The target is an endonuclease domain-containing protein from bacteria.

Target sequence: MTPAEKLLWQEVRANKLGVRFRRQQIIAGFIVDFYCHKAALVVEVDGDIHDLQPEEDARREKVLSALGLRIVRFRNDEVVRNLSAVVRRIRKPVS

Starting nanobody, numbered sequentially along the chain: QVQLVESGGALVQPGGSLRLSCAASGFTVSDDPMRWYRQAPGKEREWVAGIYGEKGYTSYEDSVKGRFTISRDDARNTVYLQMNSLKPEDTAVYYCAKEEDNEKIVGAFYWGQGTQVTVSS

This is the structural model for those sequences.
């Protein structure tokens, strides 16, 4: 896991937000960073390389959306520099 | 055992409204994500709306935002889809779905039998 993923995991692990998250969940052939079943929520912590692959990201979102999953994405620097805001954005759909 | 029974589908004119119901048994609708899907003739089943969590957070497919509202009556263990400003392209069989809580597989659903919505002049 990247440093940003480790920071975010410490905030969502052990039901700290009142729901269970899983790390590195396989969904429809994709590996997602964090997944919450009760909220149907996928949380991704993306590096700059994802910003350069919009067509592949769109296809992935289409497949995941067809399963009724909501995807929330954060950049690595967002997580490192503003973790409390990231957690607030995750807490809203899971509560 | 999980059961989902959809009702409320009908023939309506463009611009009309319908309210669909999904009566659930064998589980509590507030415990797991509940979703509406639709399937038009010759097309794949597509997600329309979902209601999630104890507080009932909602999410919608773009083409129905502002026109459709998903809601839930926990006391009746029932999920609703209020459909306003209906268009011919909303014609489909509408399905209620519950996702199985499976540690290994994401995206395994229980389905109802469906209810037909036809929007035609």

All structures and outcomes here are computed rather than measured, and changes in binding reflect how a structure predictor rates each variant's interface.

## Trial 1

Asp32→Phe + Tyr52→Arg + Tyr57→His + Val106→Pro ranks far worse than the starting design, which remains the incumbent, the best design so far. Originally, the binder's Tyr52 hydrogen-bonds to the backbone of target Gly68, and its Tyr57 to target Arg70. The variant cannot be placed reliably, so its contacts cannot single out a culprit.

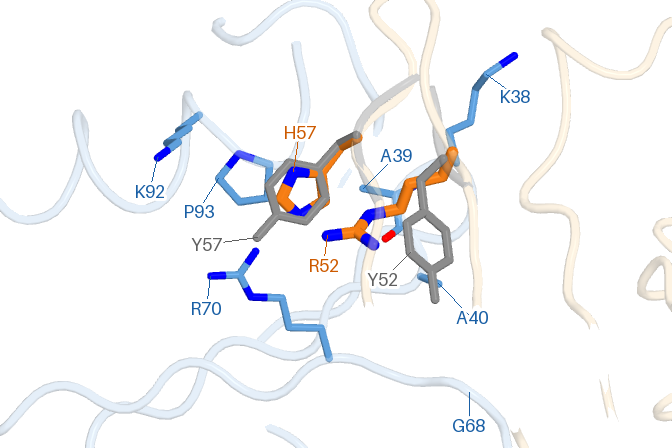
Tyr52→Arg and Tyr57→His are overlaid on the earlier pose near target Ala40, Gly68 and Arg70, with old side chains gray, new ones orange and target residues blue. In every panel, a dashed line is a polar contact in that particular model; the text counts only contacts that most of the models share.

## Trial 2

Arg35→Ile + Tyr52→Asn + Tyr57→Val + Asp101→Leu scores far below the incumbent. The binder's Arg35, in CDR1, hydrogen-bonds to the backbone of target Leu67 and Gly68, which an isoleucine side chain cannot do. That loss may contribute, but the substitutions come together and the new binding geometry is uncertain.

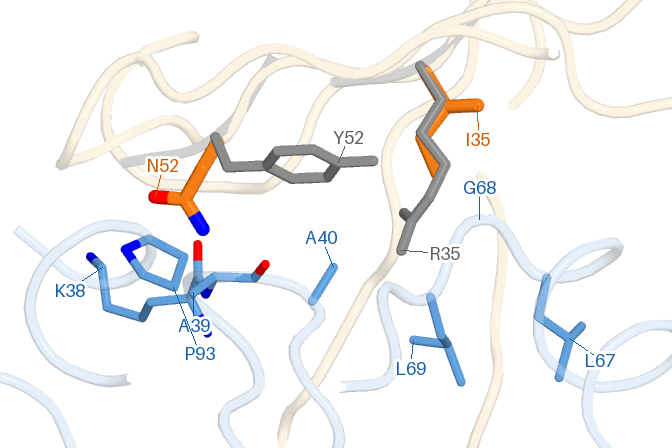
Tyr52→Asn and Arg35→Ile are overlaid on the earlier pose near target Ala40, Leu67 and Gly68.

## Trial 3

Asp101→Lys is disfavored by the calculation. In CDR3, Asp101 rests against target His37, whereas the lysine variant finds no dependable placement. A longer, positive side chain may be unwelcome near target Arg22.

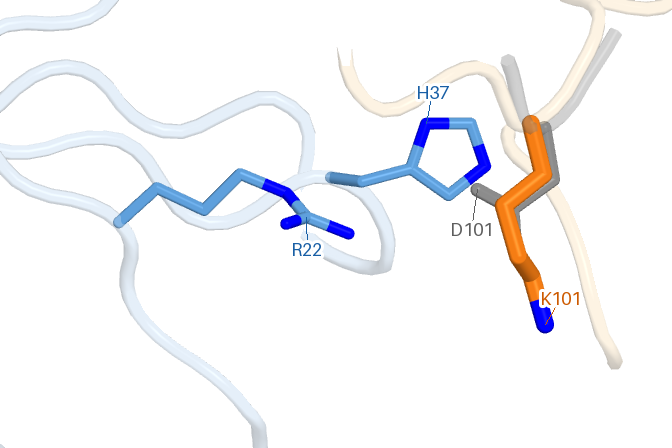
Asp101→Lys is shown with target Arg22 and His37.

## Trial 4

Tyr57→Glu ranks better and becomes the incumbent. At this CDR2 position, tyrosine hydrogen-bonds to target Arg70 and lies against it and Pro93. Glutamate forms a salt bridge with Arg70 instead, suggesting that complementary charge is worth more here than aromatic packing.

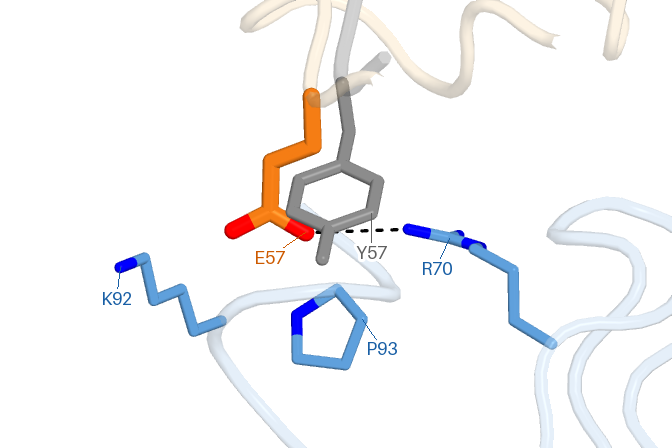
Tyr57→Glu is shown with target Arg70, Lys92 and Pro93.

## Trial 5

Asp32→Ser + Pro33→Ser + Glu57→Tyr + Asn102→Asp is inferior by the score. The binder gives up the salt bridges from Asp32 to target Lys38 and from Glu57 to target Arg70. Its Pro33, which nestles against target Lys38, Ala39 and Ala40, yields to a serine that hydrogen-bonds to the Lys38 backbone. Any of these changes could contribute.

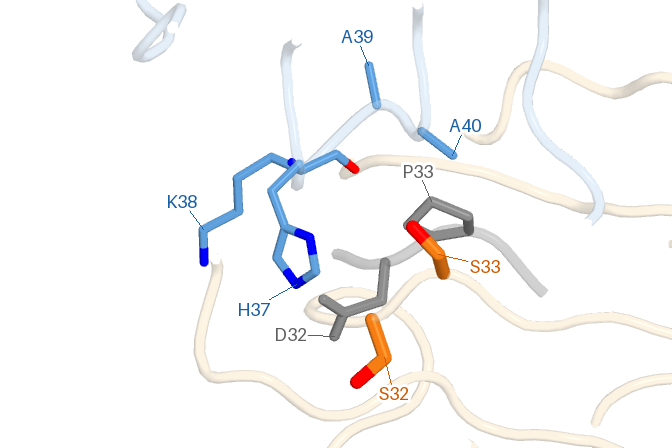
Pro33→Ser and Asp32→Ser appear beside target His37, Lys38, Ala39 and Ala40.

## Trial 6

With Asp101→Thr, the design scores below the incumbent. Both side chains only graze target His37, so the contacts do not explain the result. Since lysine also loses here, the negative charge of aspartate may matter.

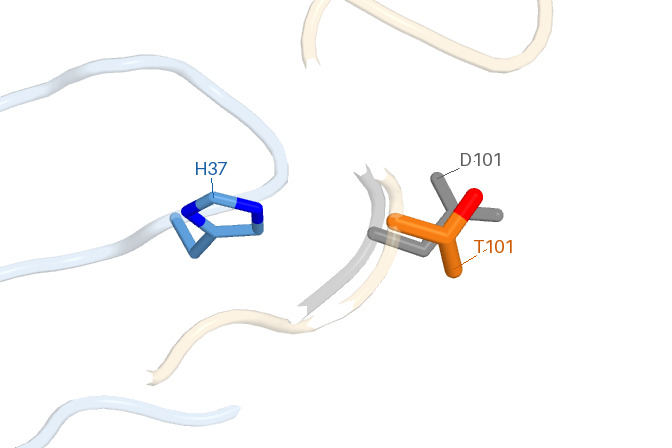
Asp101→Thr is shown with target His37.

## Trial 7

Asp32→Gln + Lys55→Gln + Glu57→Asp + Asn102→Glu ranks about level with the incumbent and is not kept. Salt bridges to target Lys38 and Arg70 fade to marginal contacts. The binder's Asp57 does keep a negative charge near target Arg70 and Lys92, which may soften the loss, or the other substitutions may compensate.

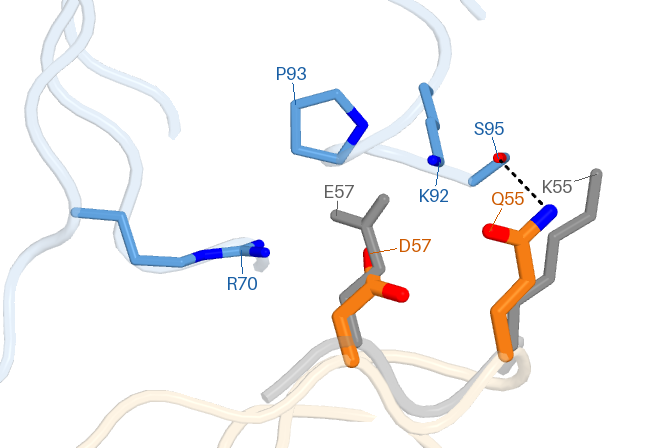
Glu57→Asp and Lys55→Gln appear beside target Arg70, Lys92, Pro93 and Ser95.

## Trial 8

Asp31→Asn is superior by the score and is carried forward. This CDR1 position loses its backbone hydrogen bond to target Lys38, so the local contact does not explain the gain. In CDR3, however, Asp101 gains a hydrogen bond to target His37, and the backbones of Asn102 and Lys104 bond to target Arg22 and Gln25. The benefit may be indirect, although other contacts disappear, including the salt bridge from binder Glu103 to target Arg22.

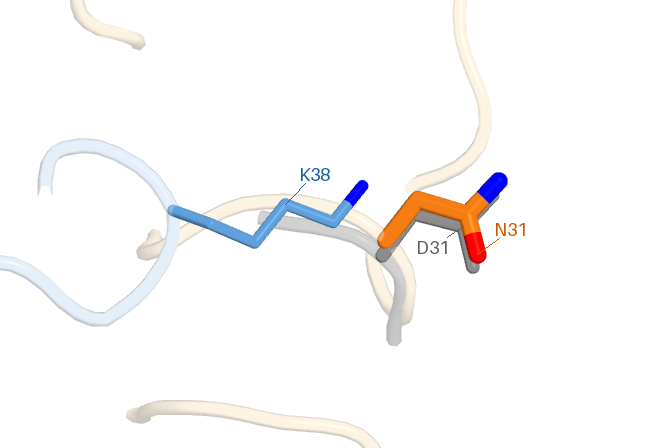
Asp31→Asn is shown with target Lys38.

## Trial 9

Asp32→Ser + Lys55→Ile + Asn102→Asp + Lys104→Arg scores above the incumbent and replaces it. Where the binder's Lys55 only brushes target Ser95, Ile55 packs against both Lys92 and Ser95, and neighboring binder Glu54 gains a backbone-to-backbone hydrogen bond with Ser95. Meanwhile, binder positions 102 and 104 lose their backbone hydrogen bonds.

Isoleucine plausibly helps by removing a positive charge near target Lys92 and offering a nonpolar surface to that residue's hydrocarbon stem. Its share cannot be separated from those of the other substitutions.

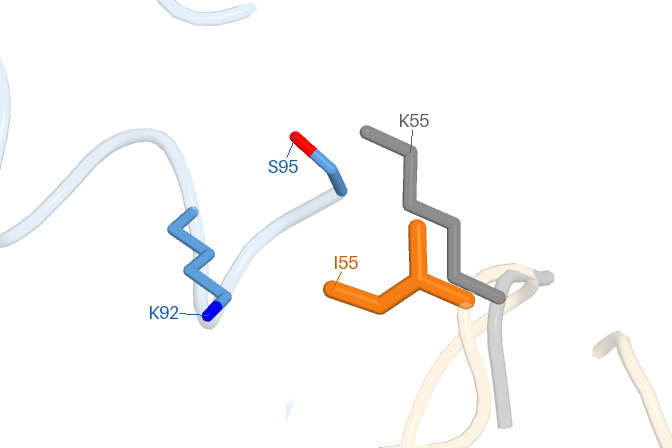
Lys55→Ile is shown with target Lys92 and Ser95.

## Trial 10

Glu54→Asp + Ile55→Gly + Glu103→Asp + Ile105→Glu is strongly disfavored by the calculation. The shorter acids preserve the backbone bond to target Ser95 and the salt bridges to target Arg20 and Arg22. Glycine, however, has no side chain to replace the packing of Ile55, and binder Glu57 loses its salt bridge to target Lys92. A loosened CDR2 patch is one possible cause.

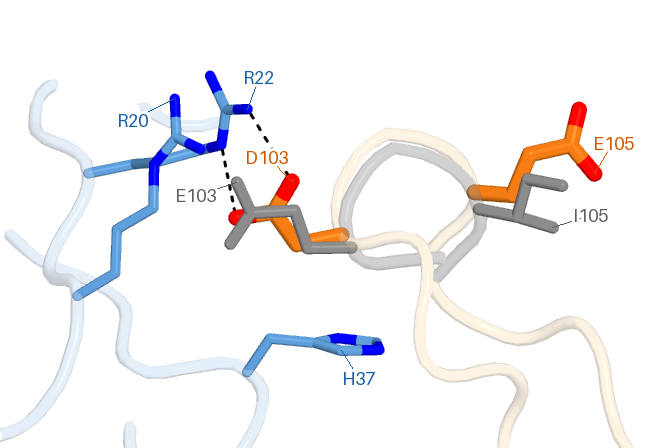
Glu103→Asp and Ile105→Glu appear with target Arg20, Arg22 and His37.

## Trial 11

Asn31→Asp + Ser32→Asp + Ile55→Gly + Glu57→Tyr ranks far worse. CDR1 regains a hydrogen bond and a salt bridge to target Lys38. CDR2 loses its salt bridges to target Arg70 and Lys92, its isoleucine packing and its backbone bond to target Ser95. The restored contacts apparently cannot make up for these losses.

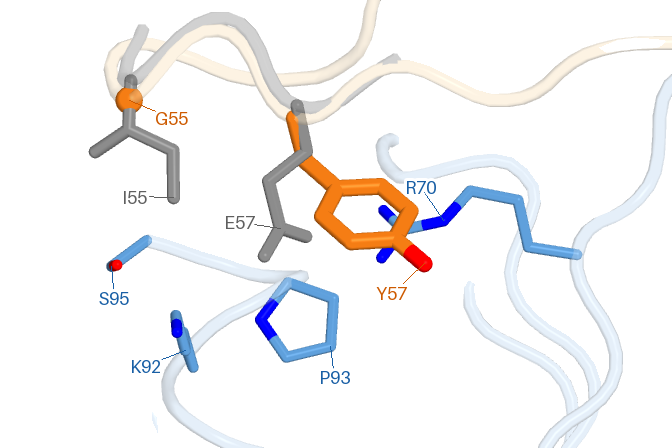
Glu57→Tyr and Ile55→Gly appear beside target Arg70, Lys92, Pro93 and Ser95.

## Trial 12

Pro33→Trp alone scores far below the incumbent. The compact proline fits against target Lys38 and Ala40, and with tryptophan the model offers no trustworthy arrangement of the complex. The bulky indole ring probably lacks room.

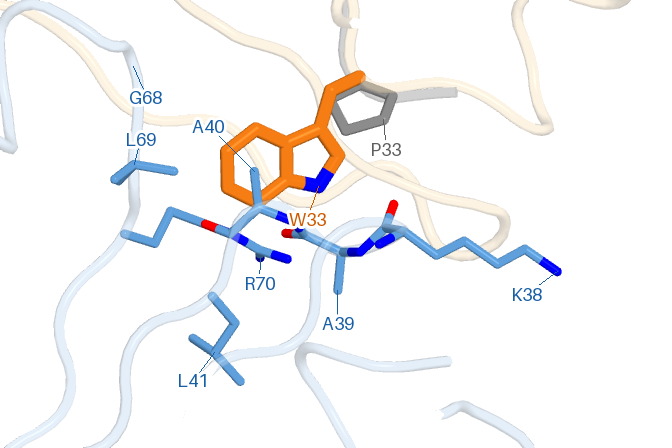
Pro33→Trp is overlaid on the earlier pose near target Lys38, Ala39, Ala40 and Gly68.

## Trial 13

Asn31→Asp + Ser59→Gln + Asp102→Ser + Val106→Leu is greatly inferior by the score. Of the replaced binder residues, only Val106 makes substantial contact, against target Ile27 and Tyr35. The larger leucine may fit that patch poorly, but the variant's placement is too uncertain to tell, and the favorable Asn31 is also undone.

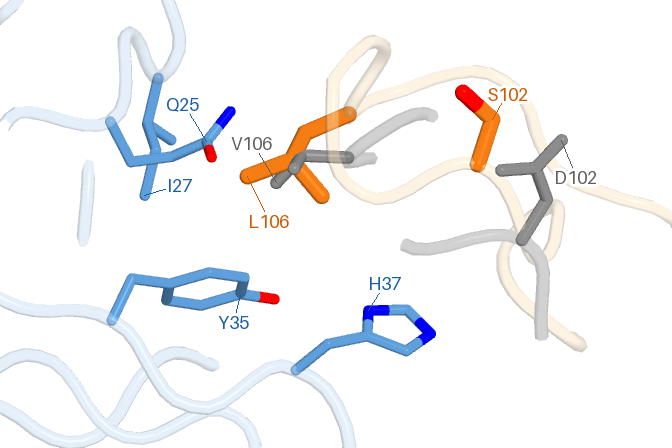
Val106→Leu and Asp102→Ser appear with target Gln25, Ile27, Tyr35 and His37.

## Trial 14

With Pro33→Trp + Tyr52→Trp + Gly107→Leu + Phe109→Trp, the design ranks far worse. In the incumbent, Tyr52 lies against target Ala40 and Arg70, and Phe109 against target Leu67. Every substitution adds bulk, and no reliable complex emerges. Pro33→Trp is already very costly alone, so little can be concluded about the others.

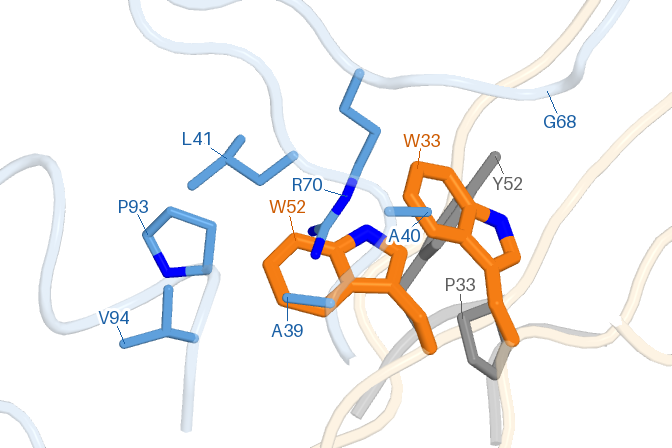
Tyr52→Trp and Pro33→Trp are overlaid on the earlier pose near target Ala40, Gly68 and Arg70.

## Trial 15

Ile105→Ser scores below the incumbent. Isoleucine only skims target His37, and serine makes no lasting contact, so the interface offers little explanation. The branched side chain may instead help shape CDR3.

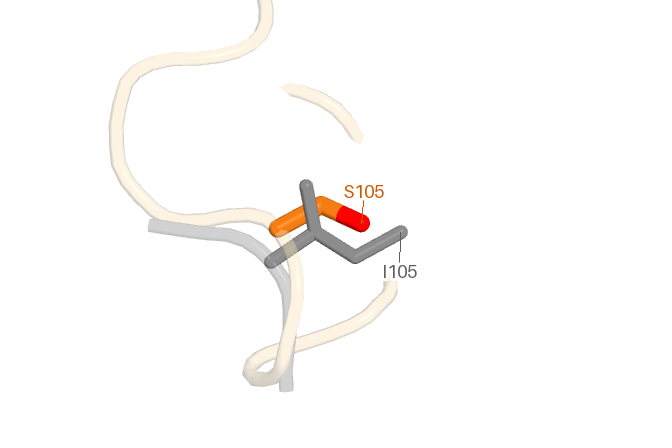
Ile105→Ser is shown with no target residue close enough to draw.

## Trial 16

Glu57→Tyr, on its own, is heavily disfavored by the calculation. Tyrosine leans on target Arg70 but cannot replace the salt bridges to Arg70 and Lys92, and binder Ile55 also loses its packing against target Lys92. This suggests that glutamate both pairs with that lysine and holds it within reach of the isoleucine.

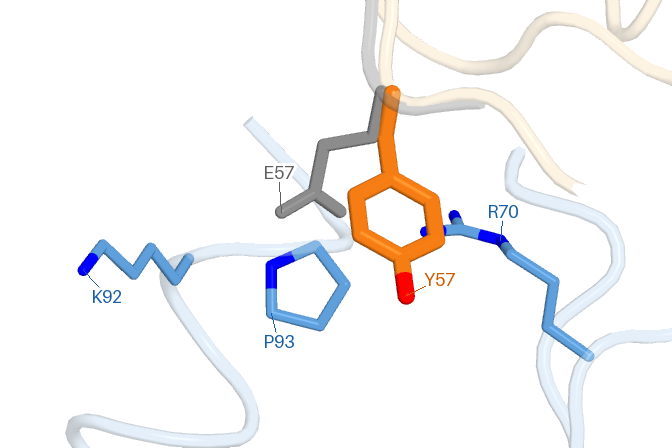
Glu57→Tyr is shown with target Arg70, Lys92 and Pro93.

## Trial 17

Glu57→Leu ranks far worse than the incumbent. Leucine settles against target Pro93, leaving Arg70 and Lys92 without their acidic partner. As with tyrosine, packing seems a poor substitute for charge.

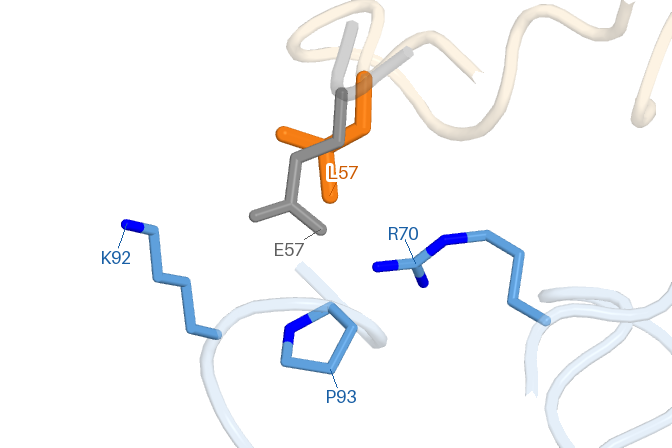
Glu57→Leu is shown with target Arg70, Lys92 and Pro93.

## The final design and what the target wants

The best design comes from trial 9 and carries Asp31→Asn + Asp32→Ser + Lys55→Ile + Tyr57→Glu + Asn102→Asp + Lys104→Arg. It ranks far better than the start, and its interface is predicted with moderate confidence.

Final sequence: QVQLVESGGALVQPGGSLRLSCAASGFTVSNSPMRWYRQAPGKEREWVAGIYGEIGETSYEDSVKGRFTISRDDARNTVYLQMNSLKPEDTAVYYCAKEEDDERIVGAFYWGQGTQVTVSS

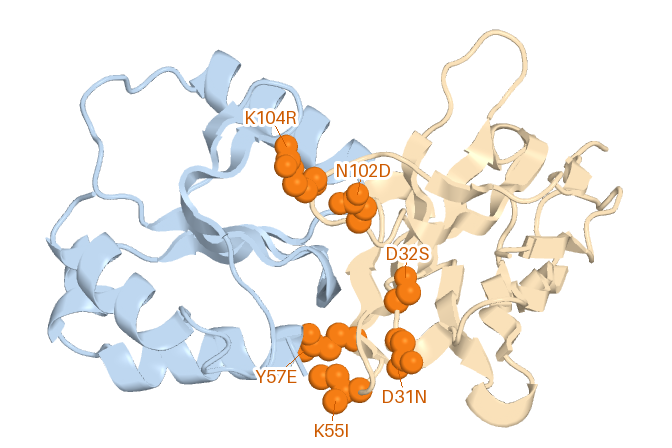
The final complex has the target in pale blue and the binder in pale orange, with side chains that differ from the start as orange spheres.

The predictions most clearly favor an acid at binder position 57, with glutamate reaching both target Arg70 and Lys92. Beside it they favor a design with nonpolar Ile55 against target Lys92 and Ser95, although that evidence comes only from combined substitutions. In CDR3, Glu103 supplies another acid for target Arg20 and Arg22.

The favored design also keeps compact Pro33 against target Lys38 and Ala40, and uses Arg35, Tyr37 and Tyr52 to hydrogen-bond to the target backbone from Ala66 to Gly68. Its Trp47 and Phe109 cover that same stretch, while its Val106 meets target Ile27 and Tyr35. Of these, only Pro33 is tested alone. Binder Asn31, Asp101 and Ile105 are preferred to the alternatives tried, despite little direct contact.

The predictions argue against tyrosine or leucine at binder position 57, tryptophan at 33, lysine or threonine at 101 and serine at 105. They also disfavor trading the CDR2 contacts around target Arg70, Lys92 and Ser95 for extra bonds to target Lys38.